Side-chain replacements in a minibinder against translation initiation factor IF-3

The target was IF-3 from Eubacteriales, a protein that helps bacterial ribosomes begin translation. Its site was mostly helical, with hydrophobic patches bordered by charged side chains and loops. All structures and outcomes here were computed, with no binding measurements behind them.

Target sequence: MVFYYGSGINPLFLCDYIRRCLIAKSKQKHIINEMITVDEVRLIDENGEQLGIVSTDKALDMAYEKDLDLVLLSNDPKNAVAKMMNYGKFIYEQSKREREARKNQQITSLKEVQIKLTTEEHDTNVKAKNALRFLENGDRVRVVIRFRGREMAFQNQGYEVMHDFLDRLGDAAKLDRAPSMEGRHMVMYLSANKEKE

Starting binder, 91 residues: PSEEEKKKEKIEEELRKALEALIKALEKLLEIAEEHEDDDVKGAFVIWGLGIFFRPAKKFLSYPELTDEDRVKKLKESLEILEKFIEFIKQ

Predicted structure:
Amino acid sequence: MVFYYGSGINPLFLCDYIRRCLIAKSKQKHIINEMITVDEVRLIDENGEQLGIVSTDKALDMAYEKDLDLVLLSNDPKNAVAKMMNYGKFIYEQSKREREARKNQQITSLKEVQIKLTTEEHDTNVKAKNALRFLENGDRVRVVIRFRGREMAFQNQGYEVMHDFLDRLGDAAKLDRAPSMEGRHMVMYLSANKEKE
Amino acid sequence: PSEEEKKKEKIEEELRKALEALIKALEKLLEIAEEHEDDDVKGAFVIWGLGIFFRPAKKFLSYPELTDEDRVKKLKESLEILEKFIEFIKQ
Repeated sequence: MVFYYGSGINPLFLCDYIRRCLIAKSKQKHIINEMITVDEVRLIDENGEQLGIVSTDKALDMAYEKDLDLVLLSNDPKNAVAKMMNYGKFIYEQSKREREARKNQQITSLKEVQIKLTTEEHDTNVKAKNALRFLENGDRVRVVIRFRGREMAFQNQGYEVMHDFLDRLGDAAKLDRAPSMEGRHMVMYLSANKEKE
Repeated sequence: PSEEEKKKEKIEEELRKALEALIKALEKLLEIAEEHEDDDVKGAFVIWGLGIFFRPAKKFLSYPELTDEDRVKKLKESLEILEKFIEFIKQ
């Protein structure tokens, strides 16, 4: 419905509705403004200064006068804490931090597992369990075979060992980079297979 | 009708058009935000701007002493900001 026909016509009430809907869909969900049900709060202003214990209605009026949101930080009825802030700015900064943190985790989460051309069945199973544990933690895994001396003549056997190792990991691993020689080492890269989950 | 009456009618028509344009843009913003609800950074940016800009605009428009000329000006400013938010979200 359009709010056009009042003397104080203020169609920007629809803006408040849209803002509330967007906040409800965000990952950072706090109880704010009129959704706060406690009677009194310990109020912190936008600069971090404590203003003491005030009624929620008075805190809402103070936030409204400053064009800020009233955000409940602690829901303990005996010690409710609220802060005046621009909640949109707060969740924007948190969303950017989380996006950057996810990027850094991907960069810093590379683990290495070394296997041999003639690795015994037991040792291979131990290495596979380690690789699975790294993948379950969200790490990327670099699998390495070191060729020593005359072993360079047996690169085909290296590919066979890599395929066998990948098979032991089953559906838990996704091949990011196929086995290839990097100097005297055969290397392949694995990540968690999340597409099947 | 005098020149003053024609001027009032023109301002009232501009007010009606600005209100209708703003409401339609707000409805479009909501539709687009629902289409991109997986982009939490864009959504947060729109929430931020709506809080900072439109709350003062809402308070300003509620003052009874304003002329219709003042209201039209504020509504057009609000529409420009909203169009920028829509453009940002659509990217």

Each step was compared with the parent sequence, meaning the best design up to that point.

Step 1, Ile47Phe + Leu61Glu, underperformed in silico. On the binder's second helix, Ile47 had nestled among target Arg19, Leu22, Ile23, Gly88 and Ile91, while Leu61 covered target Leu12. The variant had no reliable pose, so added bulk and a charge beside a hydrophobic patch were both only possible causes.

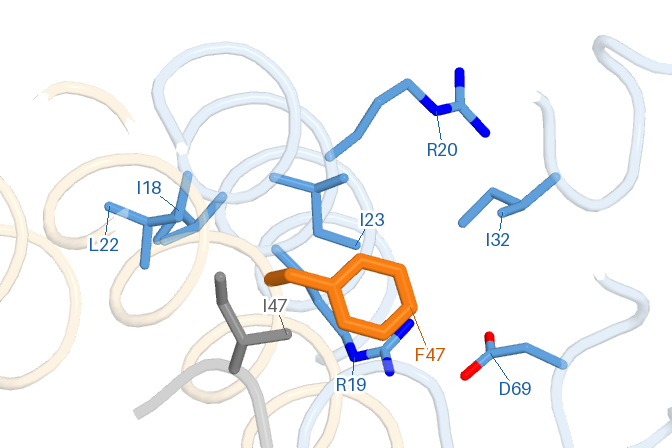
Ile47Phe laid onto the earlier pose, with the old side chain gray, the new one orange and target residues, including Arg19, Leu22 and Ile23, blue. Dashes in these pictures mark polar contacts in a single prediction; the text goes by what most predictions agree on, which may be fewer bonds.

Step 2, Ile52Glu, outperformed the parent sequence in silico and was kept. Isoleucine on the second helix had only grazed target Asn86, whereas glutamate hydrogen-bonded to it. A polar partner probably suited that loop amide better, although contacts also shifted elsewhere, including a new salt bridge from binder Lys58 to target Glu34.

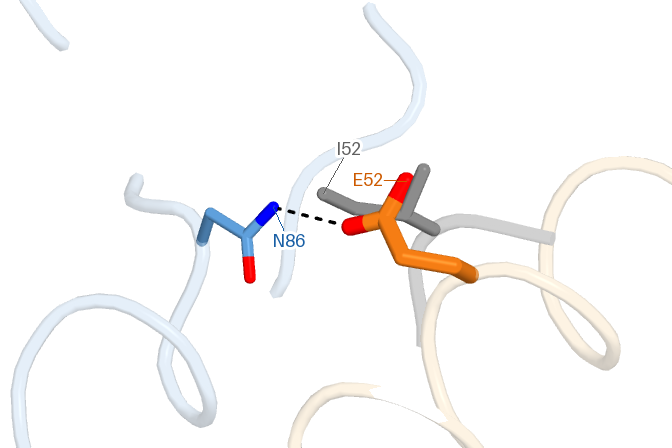
Ile52Glu beside target Asn86.

Step 3 tried Trp48Tyr + Leu61Glu, which underperformed by a wide margin. Binder Trp48, on the second helix, had lain across target Gly88, Lys89 and Tyr92, and Leu61 had touched target Met1, Phe3 and Leu12. Either replacement could have reduced hydrophobic coverage, but the complex could not be modelled with confidence.

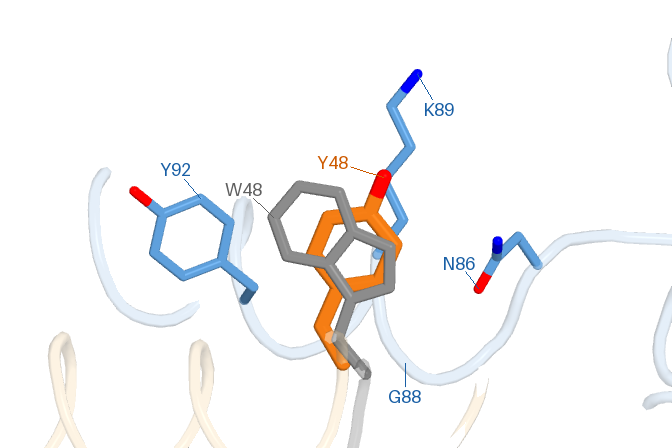
Trp48Tyr with target Asn86, Gly88, Lys89 and Tyr92.

In step 4, Leu26Phe + Asp40Tyr heavily underperformed the parent sequence. Leu26 on the binder's first helix had met target Pro11, Leu14 and Cys15, while Asp40 on the second formed a salt bridge with target Lys27. No dependable pose emerged, leaving crowding and the loss of that charge pair as guesses.

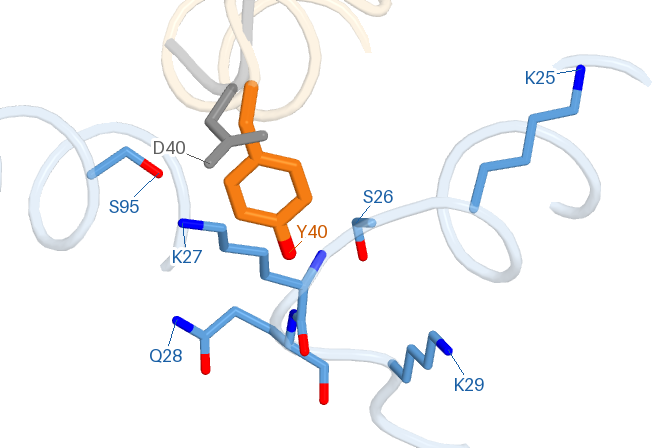
Asp40Tyr laid onto the earlier pose near target Lys25, Lys27 and Ser95.

Step 5 paired Ile23Glu + Glu52Leu and underperformed badly in silico. First-helix Ile23 had contacted target Ile9 and Pro11, but glutamate retained only Pro11. Binder Leu52 lost the hydrogen bond to target Asn86 and found no stable partner. Putting charge on a nonpolar patch and removing a polar contact could each have hurt.

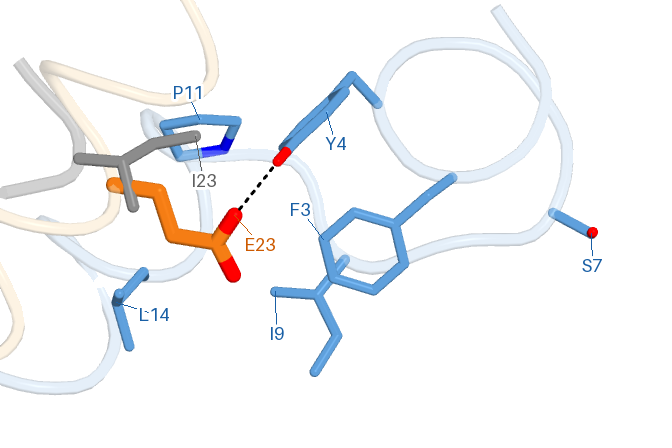
Ile23Glu near target Ile9, Pro11 and Leu14.

With Glu12Gln + Phe53Ile, step 6 outperformed the parent sequence, and both replacements were carried forward. Binder position 12, on the first helix, had no lasting target contact before or after. Second-helix Phe53 had leaned on target Leu12 and Cys15, contacts that isoleucine gave up, while binder Leu22 gained target Cys15 and binder Ile47 gained packing against target Arg19. Other contacts disappeared, so the exchange did not clearly explain the improvement.

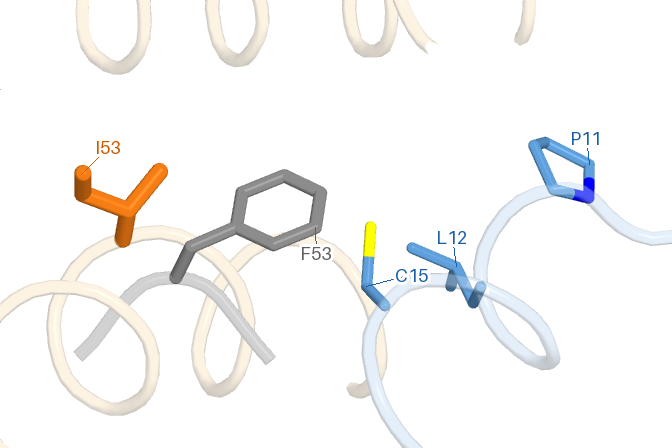
Phe53Ile with target Pro11, Leu12 and Cys15.

Step 7 tested Ile47Phe alone, and it greatly underperformed. Isoleucine had fitted against target Arg19, Leu22, Ile23 and Ile91, with a backbone hydrogen bond to Arg19. Phenylalanine lost that bond and lay against target Leu22, Tyr87 and Gly88, while the binder's first helix lost contacts with target Cys15 and Ile18. The ring was probably too large to sit where isoleucine had.

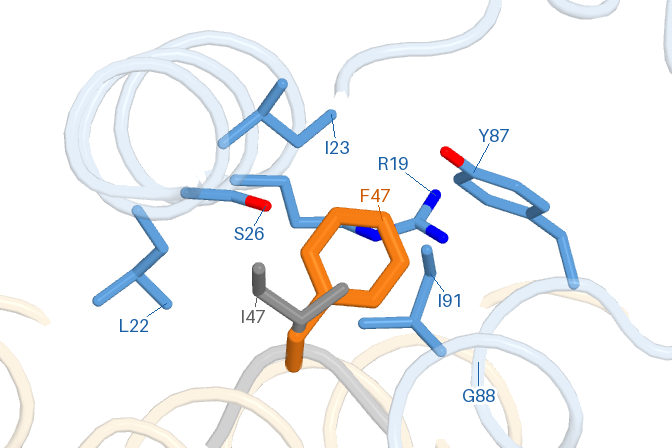
Ile47Phe among target Arg19, Leu22, Ile23, Tyr87 and Gly88.

Asp40Trp + Ala44Val, in step 8, underperformed severely in silico. Early in the binder's second helix, Asp40 had paired with target Arg99, despite lying near the like-charged Glu98, and Ala44 had rested against target Ile91 and Tyr92. Both replacements added bulk where room may have been limited, but there was no trustworthy pose to check.

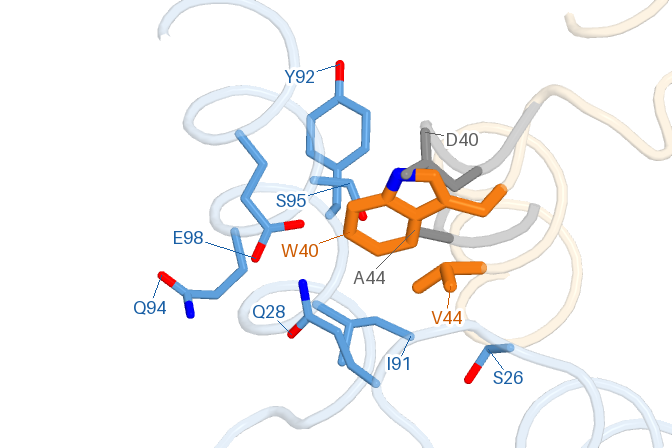
Asp40Trp + Ala44Val laid onto the earlier pose near target Ile91, Tyr92 and Glu98.

Step 9, Leu61Pro, underperformed the parent sequence. The contact between binder position 61 and target Leu12 vanished, and binder Phe54 and Lys58 lost Leu12 too. New contacts elsewhere apparently did not compensate for uncovering this hydrophobic residue. Proline, which lacks a backbone amide hydrogen, may also have disturbed the helix.

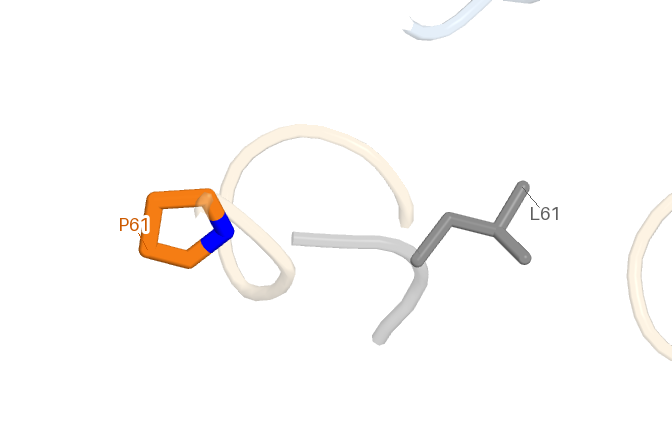
Leu61Pro, with the old binder laid onto the new pose.

Step 10 combined Trp48Leu + Phe54Tyr and underperformed by a long way. The binder's tryptophan had covered target Gly88, Lys89 and Tyr92, and its second-helix phenylalanine had covered target Leu12 and Cys15. With the variant's placement uncertain, the loss of the broad indole ring could not be separated from the addition of a hydroxyl.

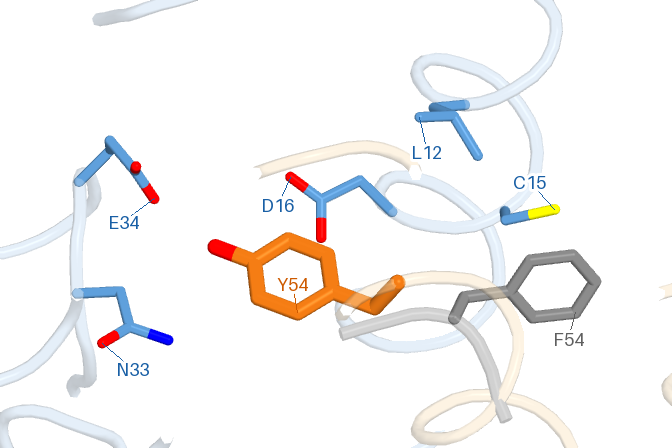
Phe54Tyr laid onto the earlier pose beside target Leu12, Cys15 and Asp16.

In step 11, Leu50Met + Lys58Ile underperformed in silico. On the second helix, position 50 moved from target Arg19 to Leu22. Binder position 58 traded target Leu12 and a salt bridge with Asp16 for contact with Cys15. The whole pose shifted, and two first-helix residues left target Pro11, suggesting that one or both original side chains helped hold the binder in register.

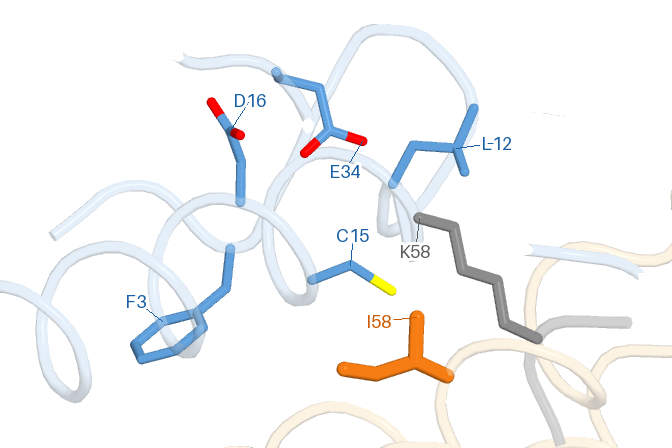
Lys58Ile with target Leu12, Cys15, Asp16 and Glu34.

Step 12, Phe45Ala + Phe54His, outperformed the parent sequence and took its place. Second-helix Ala45 still touched target Tyr92, so a ring seemed unnecessary there. Binder His54 kept target Leu12 and exchanged Cys15 for Asp16, plausibly a better neighbour for a polar side chain. Binder Ala33 and Val46 also regained target Leu22. Neither replacement could be credited alone.

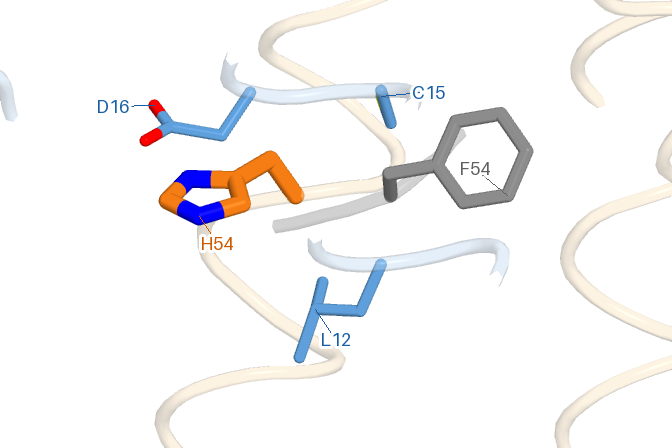
Phe54His beside target Leu12, Cys15 and Asp16.

Step 13 introduced Leu19Gln + His54Ser + Lys59Arg, which outperformed in silico, and all three were retained. First-helix Gln19 kept target Pro11 but lost Tyr5, and binder Ser54 kept target Asp16 but lost Leu12. Late in the second helix, Lys59 had touched target Tyr64, bonded to the Glu65 backbone and paired with Asp67. Arginine stayed against Tyr64, added a backbone hydrogen bond to it and formed a salt bridge with Glu65. Binder Leu61 and Leu75 picked up target Phe13 and Leu12, respectively. The gain may have come from the rearranged polar contacts or this added packing.

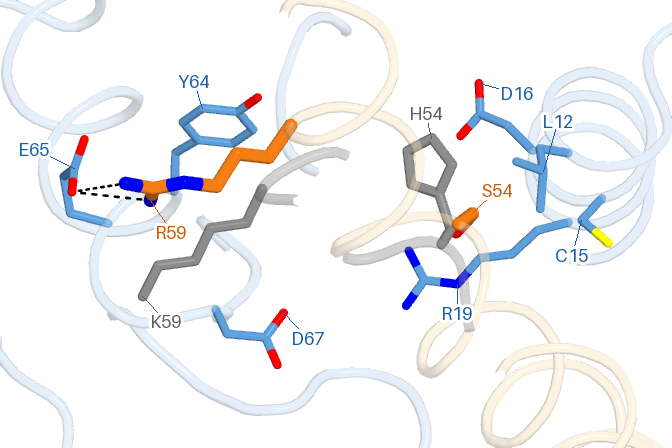
His54Ser + Lys59Arg with target Asp16, Tyr64, Glu65 and Asp67.

For step 14, Leu22Ile + Trp48Leu + Arg55His underperformed the parent sequence. Binder positions 22 and 48 kept their target partners, though leucine offered less surface than tryptophan. Second-helix Arg55 had formed salt bridges with target Asp67 and Asp69, whereas histidine, usually neutral, hydrogen-bonded to that loop without either bridge. Poorer charge matching was a plausible cause, but was not isolated.

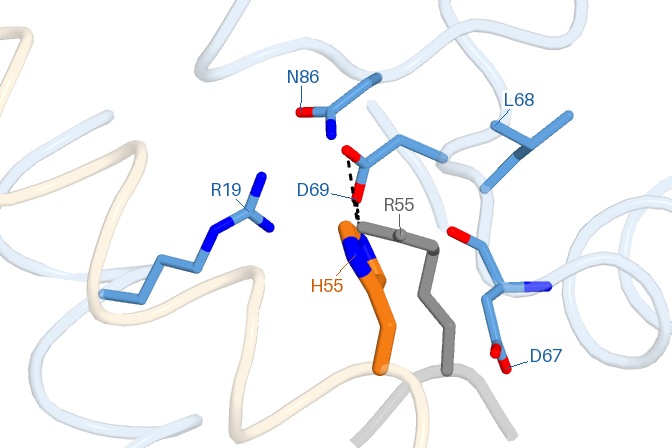
Arg55His near target Arg19, Asp67, Leu68 and Asp69.

Step 15, Ile47Trp, underperformed sharply in silico. Tryptophan lay against target Arg19, Leu22 and Ile23 but lost isoleucine's contact with Ile91 and the backbone hydrogen bond to Arg19. Phenylalanine had lost the same two interactions, supporting the inference that this pocket accommodated aromatic rings poorly.

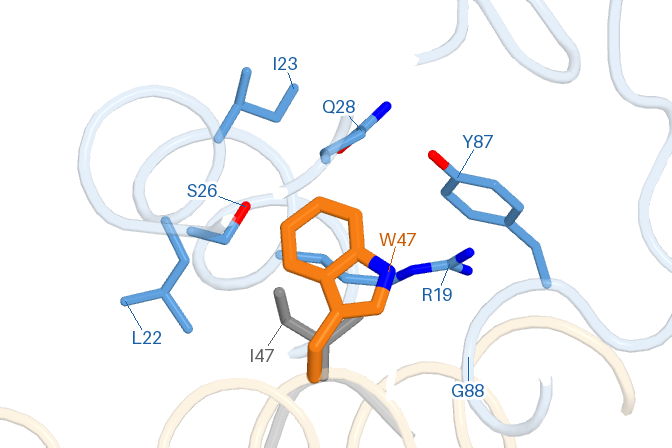
Ile47Trp among target Arg19, Leu22, Ile23 and Tyr87.

The best design overall came from step 13 and far outperformed the start in silico, with a confidently predicted interface. It carried Glu12Gln + Leu19Gln + Phe45Ala + Ile52Glu + Phe53Ile + Phe54Ser + Lys59Arg.

Final sequence: PSEEEKKKEKIQEELRKAQEALIKALEKLLEIAEEHEDDDVKGAAVIWGLGEISRPAKRFLSYPELTDEDRVKKLKESLEILEKFIEFIKQ

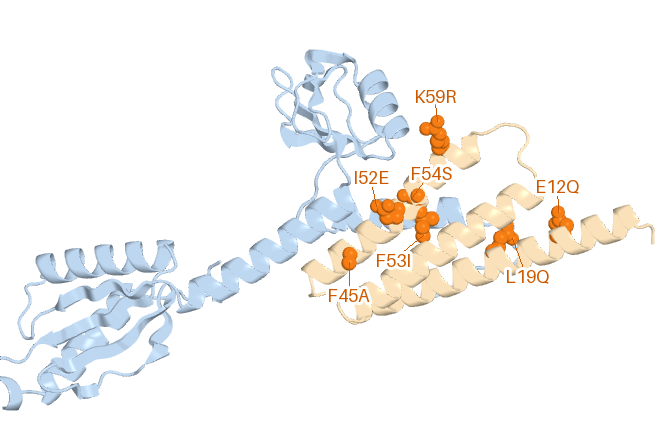
The final complex, with the target pale blue, the binder pale orange and side chains that differ from the start as orange spheres.

The predictions favored a binder whose second helix carried most of the interface. The clearest preference was for isoleucine over an aromatic ring at binder position 47, against target Leu22, Ile23 and Ile91. Leucine at binder position 61 suited target Leu12 and Phe13. Binder Leu26 on target Leu14 and Cys15, and small Ala44 and broad Trp48 around target Tyr92, also appeared worth keeping, although they were only changed in combinations.

Around that hydrophobic core, the models favored polar partners: binder Glu52 for target Asn86 and, less certainly, binder Ser54, Arg55, Lys58 and Arg59 for the target's acidic Asp16, Asp67/Asp69, Glu34 and Glu65, respectively. Binder positions 45, 53 and 54 did not need phenylalanine. The predictions argued most directly against aromatics at 47 and proline at 61, and more tentatively against glutamate at 23 or 61, large rings at 40 and removing the positive charge at 55 or 58.